Engineer: The target is a PilZ domain-containing protein from Pseudomonadota, possibly just one domain of it.

Target sequence: MQTCLSAIDARHANRHDVEYQVIAQHRRLGEFPLSIGNISASCFLGTHVRSLRRGDRVSMRLPVVGWIEAHLVWASDERAGFQFERLIRIDDFTDLLAALENK

Starting nanobody, numbered sequentially along the chain: EVQLVESGGGLVQPGGSLRLSCTTSTSGLRVVYMGWYRQAPGKQRELVASILSGGSTFYADSMKGRFTISRDNARNTVFLEMNNLTTEDTAVYYCNAFVEINPDKLREYWGQGTQVTVSS

A model of the two together, with the target as the first chain:
């Protein structure tokens, strides 16, 4: 089972290390850059995350998946865990990983 | 194609002020984020301040109250007003920007840096 509840959870084996930056959208901040450091079908680690608080919702467009929303679950040391509002289908996740690794 | 040009560094006495500027040259691409980092000798590069295209700002705790970041979206130029400088502010200051390459992708760019030296 994959969980998004803590910084320790971001290191679980079901997470894939990536280096990908997207334009994210937030009600208060508008558009902002969001760096993704690792990802699973249900969660991702944001890096260099500033100005967001627990429960903040963001939306972004990912390859294969299209528009998806997530909310911030935890934040520490400019890192933050985000939980997707829907689970990414396994087939789509496999294709997403390939697209993210090719950038 | 995308270039960041910093200016405004130099030598200043303690208690003095400097204003840094950085222009991000693009071919019509949007600049989503602009910021300033600094690196003192023997130290790691650290964030000083950043600003989003919508105007939201962030300051590292040690800079609050002394430094002000602002931007001119029409010129893709970011400014850092530094007041009440001390010798501990001596560092190379780097401009940083995230530019929208296409709707799905941002790219990070850095300037070459401008030296700020605070010395009597």
């Amino acid at each position: 089972m994959q969980t998004c509840l803590s910084a320790i959870d971001a290191r679980h084996a079901n997470r894939h290390d990536v280096e990908y930056q997207v334009i994210a959208q937030h009600r208060r901040l508008g558009e902002f850059p969001l760096s993704i450091g690792n990802i699973s079908a249900s969660c991702f680690l944001g890096t260099h995350v500033r100005s967001l608080r627990r429960g903040d919702r963001v939306s972004m467009r990912l390859p294969v998946v299209g528009w998806i929303e997530a909310h911030l679950v935890w934040a520490s040391d400019e890192r933050a865990g985000f939980q997707f509002e829907r689970l990414i289908r396994i087939d789509d996740f496999t294709d997403l990983l390939a697209a993210l690794e090719n950038k | 194609e995308v270039q960041l040009v910093e200016s405004g560094g130099g030598l200043v006495q303690p208690g003095g002020s400097l204003r840094l500027s950085c222009t991000t040259s693009t071919s019509g691409l949007r600049v989503v984020y602009m910021g300033w980092y600094r690196q003192a000798p023997g130290k790691q590069r650290e964030l000083v301040a950043s600003i989003l295209s919508g105007g939201s700002t962030f300051y590292a705790d040690s800079m609050k109250g002394r430094f002000t970041i602002s931007r001119d979206n029409a010129r893709n130029t970011v400014f850092l007003e530094m007041n009440n400088l001390t010798t501990e502010d001596t560092a190379v200051y780097y401009c940083n920007a995230f530019v929208e390459i296409n709707p799905d992708k941002l790219r990070e760019y850095w300037g070459q840096g401008t030296q700020v030296t605070v010395s009597s």

Analyst: All structures and binding effects here are computed estimates, untested by experiment.

Engineer: Does F58I make the binder stick better in the model?

Analyst: No, it makes predicted binding worse. Binder position 58 is in CDR2, but neither version docks reliably, so contacts cannot explain the loss. The starting design remains the parent sequence.

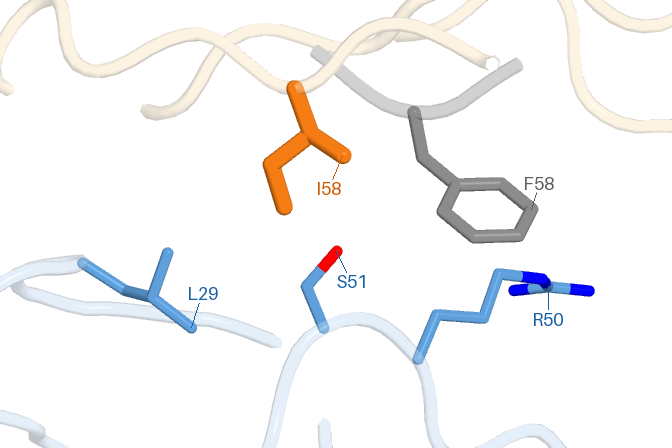
F58I near target L29, R50 and S51, with the old side chain gray, the new one orange and target residues blue. In every panel, a dashed line is a polar contact in that particular model; the text counts only contacts that most of the models share.

Engineer: How does Y33P/F58V alter the interaction?

Analyst: The predicted interaction is diminished. This variant replaces aromatic residues in CDR1 and CDR2 together. Its placement is still uncertain, and neither edit can be blamed alone, so both are dropped.

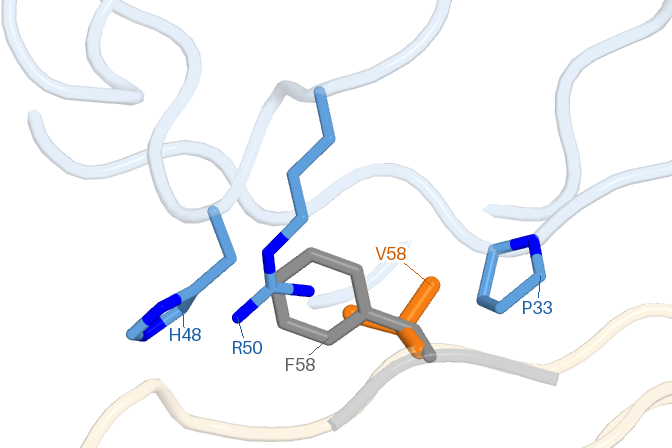
F58V near target P33, H48 and R50, with the old binder laid onto the new pose.

Engineer: Is L106P expected to increase affinity?

Analyst: No, a decrease is expected. Proline restricts the CDR3 backbone, but with no dependable binding geometry before or after, the cause is unclear. The parent sequence stays.

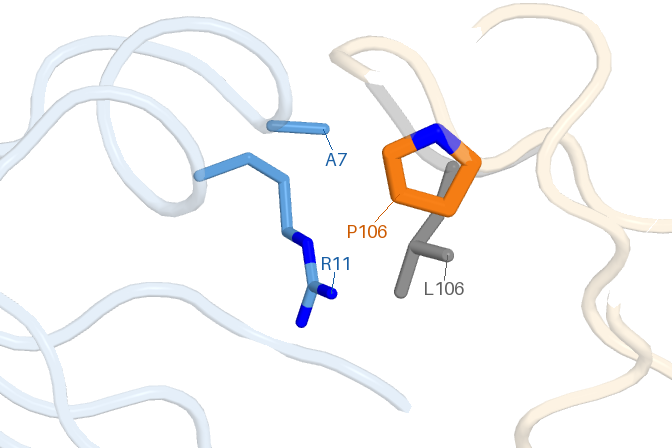
L106P near target A7 and R11, with the old binder superposed on the new pose.

Engineer: Suppose K105R were introduced. What would happen to binding?

Analyst: It is predicted to improve greatly. The binder now settles into a defined position, with R105 in CDR3 resting against target Y20 and K103. The charge is unchanged, so arginine's broad, flat guanidinium group may simply suit the tyrosine better than lysine's tip does. This becomes the parent sequence.

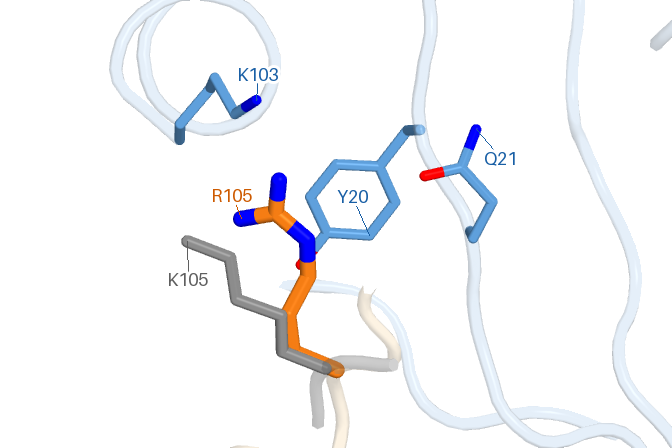
K105R with target Y20, Q21 and K103.

Engineer: Does S56I/R105Y give a tighter modeled complex?

Analyst: No, predicted binding is far worse. In the parent sequence, CDR2 residue S56 only grazes target L29, while R105 lies against target Y20 and K103. The variant no longer docks convincingly. Losing the arginine is a plausible cause, though this pair cannot separate the edits. Neither is kept.

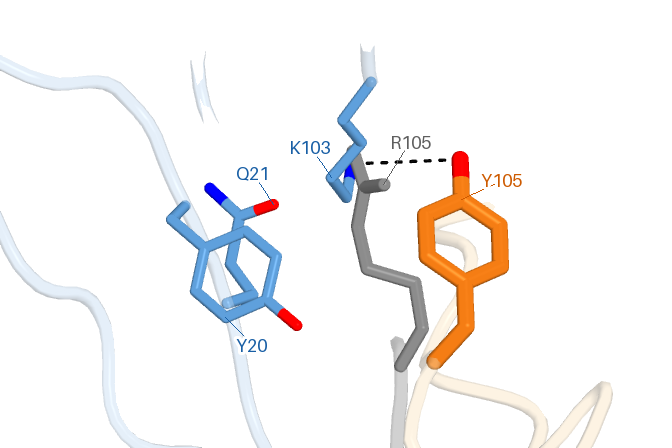
R105Y with target Y20, Q21 and K103.

Engineer: What does L52K do to the interaction?

Analyst: It is sharply diminished in the prediction. Binder L52, in CDR2, sits against target F32, and with lysine the docking becomes uncertain. A charged group probably suits that hydrophobic contact poorly. Leucine stays.

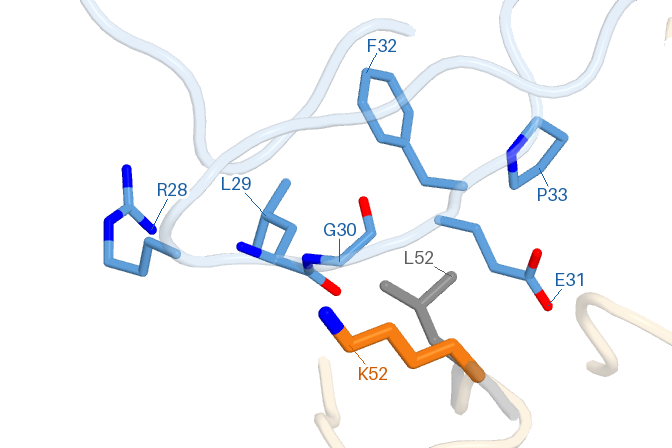
L52K near target R28, L29, G30, E31, F32 and P33, with the variant laid onto the earlier design's pose.

Engineer: Should we expect higher affinity from F58D?

Analyst: Yes, an increase is expected. Binder F58 leans on R50, in a target loop, whereas aspartate forms a salt bridge with it. Matching the arginine's charge appears to be worth more than covering it with a ring. D58 joins R105 in the parent sequence.

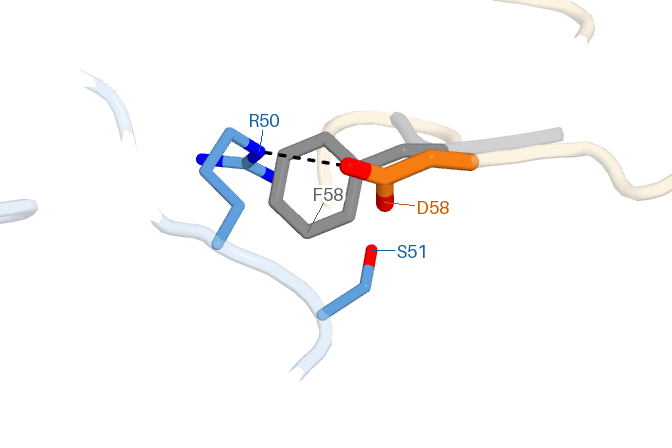
F58D with target R50 and S51.

Engineer: What if the binder carried L52I?

Analyst: Predicted binding would weaken considerably. Binder L52 now touches both L29 and F32 of the target, while isoleucine keeps only F32. Its branch lies closer to the backbone, which may fit this spot badly despite the similar hydrophobicity. The edit is dropped.

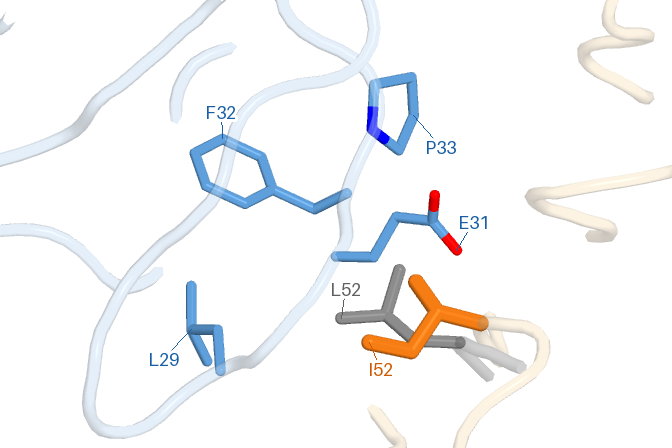
L52I with target L29, E31, F32 and P33.

Engineer: Does L106F help the binder stick?

Analyst: No, it makes modeled binding much worse. Binder L106 shares a backbone hydrogen bond with target Q21 and nestles against Q21, V22, I23 and P33, all in strands. With phenylalanine, no reliable placement emerges, perhaps because the ring is too bulky. The parent sequence is unchanged.

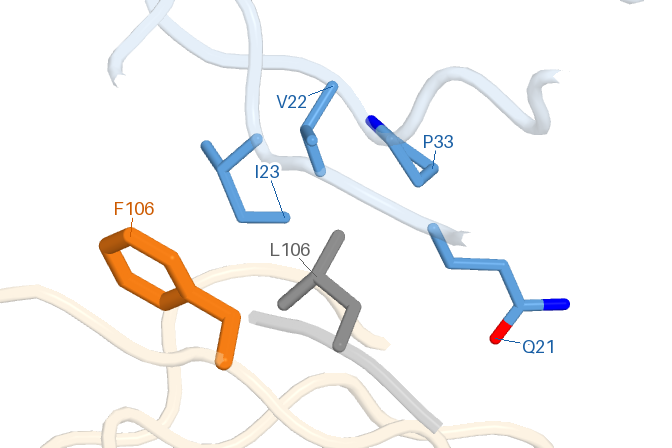
L106F with target Q21, V22, I23 and P33.

Engineer: How does L106P affect the interaction in the current parent sequence?

Analyst: The predicted interaction is enhanced. Proline keeps contact with target Q21, V22 and I23, but gives up P33 and the backbone hydrogen bond. Meanwhile, binder R105 gains a hydrogen bond to the target's Q21 backbone, binder V32 meets target E31, and binder F98 leaves target Q21. A compact residue may let the loop settle differently. The same edit is unfavorable in the starting design, so its value seems to depend on having R105, D58 or both. P106 is carried forward.

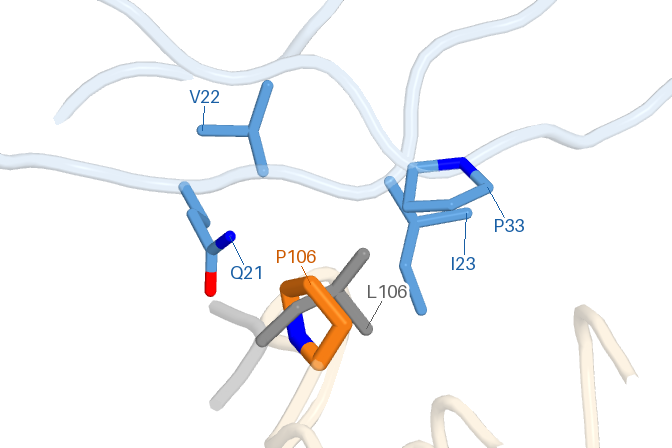
L106P with target Q21, V22, I23 and P33.

Engineer: Is R30K expected to raise affinity?

Analyst: No, a decrease is expected. Either residue at this CDR1 position forms a salt bridge with target E31. In the lysine variant, however, binder E100 comes close to E31, and repulsion between the two may account for the loss. R30 stays.

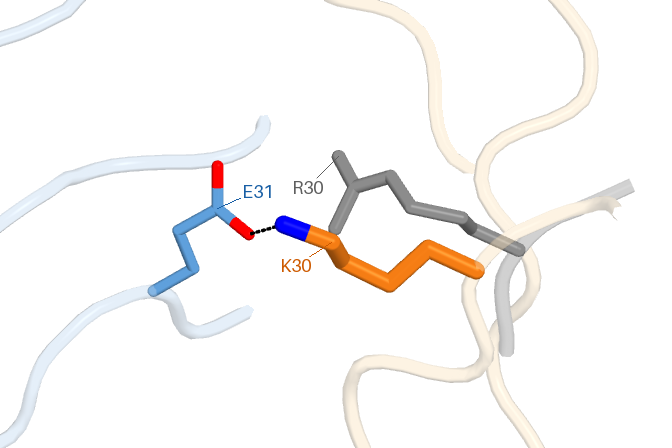
R30K with target E31.

Engineer: Suppose we introduce D58Y. What happens?

Analyst: Binding would probably weaken a great deal, according to the model. Tyrosine still lies against target R50 but cannot form aspartate's salt bridge. As in the comparison with phenylalanine, the negative charge seems to be what counts. D58 is retained.

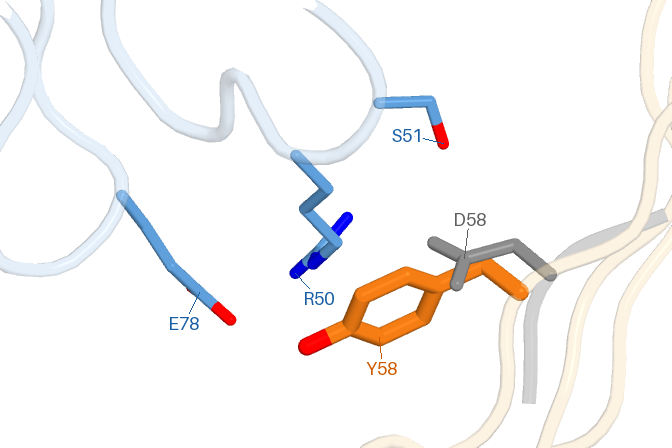
D58Y with target R50, S51 and E78.

Engineer: Does R105Y by itself make the binder stick better?

Analyst: No, predicted binding is far worse. Binder R105 rests on target Y20 and hydrogen bonds to the Q21 backbone, although it also lies near the like charge of target K103. Tyrosine removes that charge, yet the binder loses its defined placement. Since lysine also falls short, arginine's combination of shape and hydrogen bonding probably matters, and it stays.

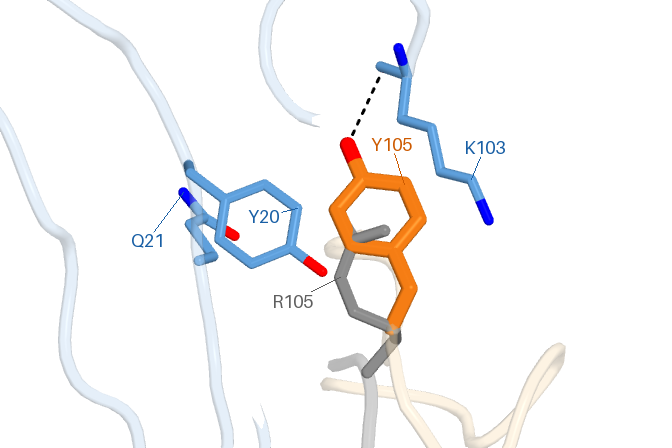
R105Y alone, with target Y20, Q21 and K103.

Engineer: How does L52M change the interaction?

Analyst: It is greatly diminished in the model. Methionine reaches target L29 and F32 just as leucine does, so the contacts do not explain the drop. Taken with lysine and isoleucine, this suggests a need for leucine's particular shape. The parent sequence keeps L52.

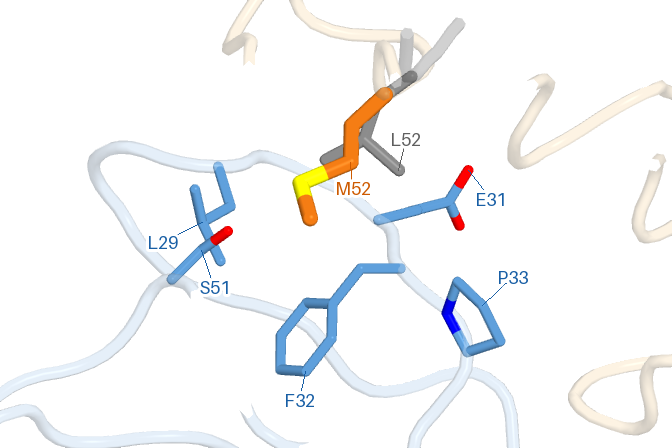
L52M with target L29, E31, F32, P33 and S51.

Engineer: Is S56V/P106A expected to increase affinity?

Analyst: Yes, an increase is expected. Binder V56 makes a proper contact with target L29, which serine only brushes. Binder A106 keeps target I23 but gives up proline's contacts with Q21 and V22. Added hydrophobic contact could help, as could a smaller residue in CDR3, but neither edit is isolated. Both enter the parent sequence.

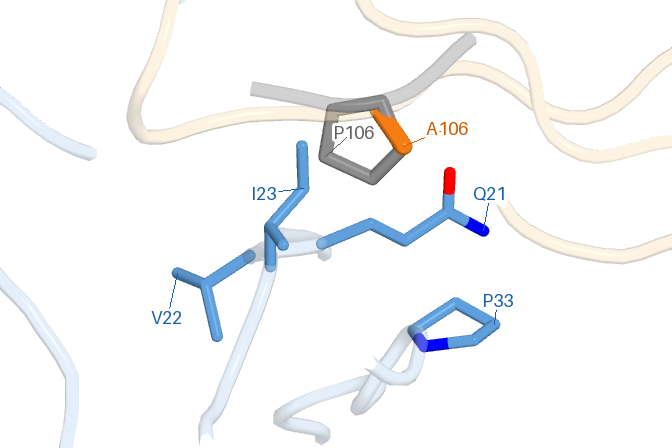
P106A with target Q21, V22, I23 and P33.

Engineer: What would V99I do to binding?

Analyst: Probably little at all, as the prediction is about the same. Neither side chain at this CDR3 position makes a consistent contact with the target, so the extra carbon presumably has nothing there to engage. V99 stays.

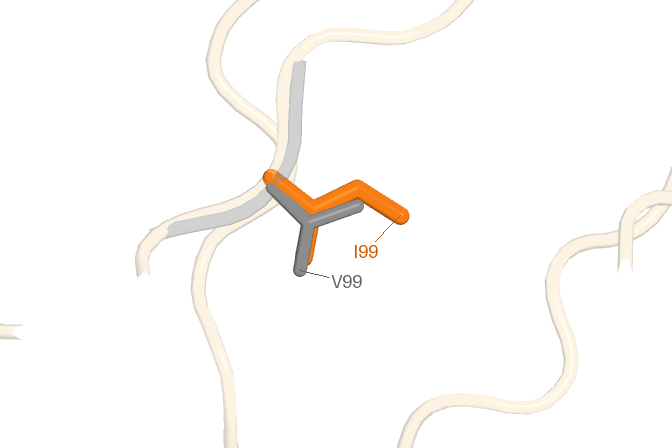
V99I, with no target residue close enough to be drawn.

Engineer: Which design comes out best overall?

Analyst: The one carrying S56V/F58D/K105R/L106A. It is predicted to bind far better than the starting design, with a well-defined interface.

Final sequence: EVQLVESGGGLVQPGGSLRLSCTTSTSGLRVVYMGWYRQAPGKQRELVASILSGGVTDYADSMKGRFTISRDNARNTVFLEMNNLTTEDTAVYYCNAFVEINPDRAREYWGQGTQVTVSS

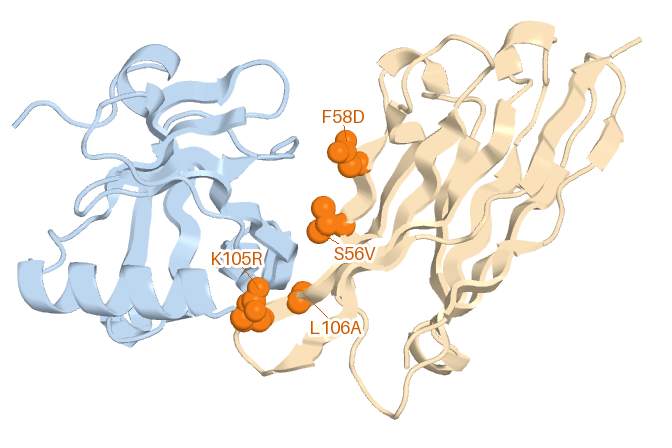
The whole final complex, with the target pale blue, the binder pale orange and side chains that differ from the start as orange spheres.

Engineer: What does this target want from a binder?

Analyst: The predictions favor close packing on its strands, supported by matched charges. In CDR3, they favor arginine at 105, against target Y20 and the Q21 backbone, and a compact residue at 106, beside target I23. In CDR2, they favor leucine at 52 against target L29 and F32, and aspartate at 58 to pair with target R50. Binder V56 adds contact with target L29, though its separate benefit is unknown. In CDR1, arginine at 30 is preferred to lysine opposite target E31.

Other modeled contacts have no individual test. Binder D104 forms a salt bridge with target R61 and a backbone hydrogen bond with target I23. Binder V32 touches target I23, E31 and F32, binder Y33 and F98 meet target P33, binder E100 lies against target I23, and framework L47 sits by target R50.

The predictions argue against aromatic replacements at binder positions 58, 105 and 106, and against even conservative swaps for L52. Bringing binder E100 close to target E31 may also be costly.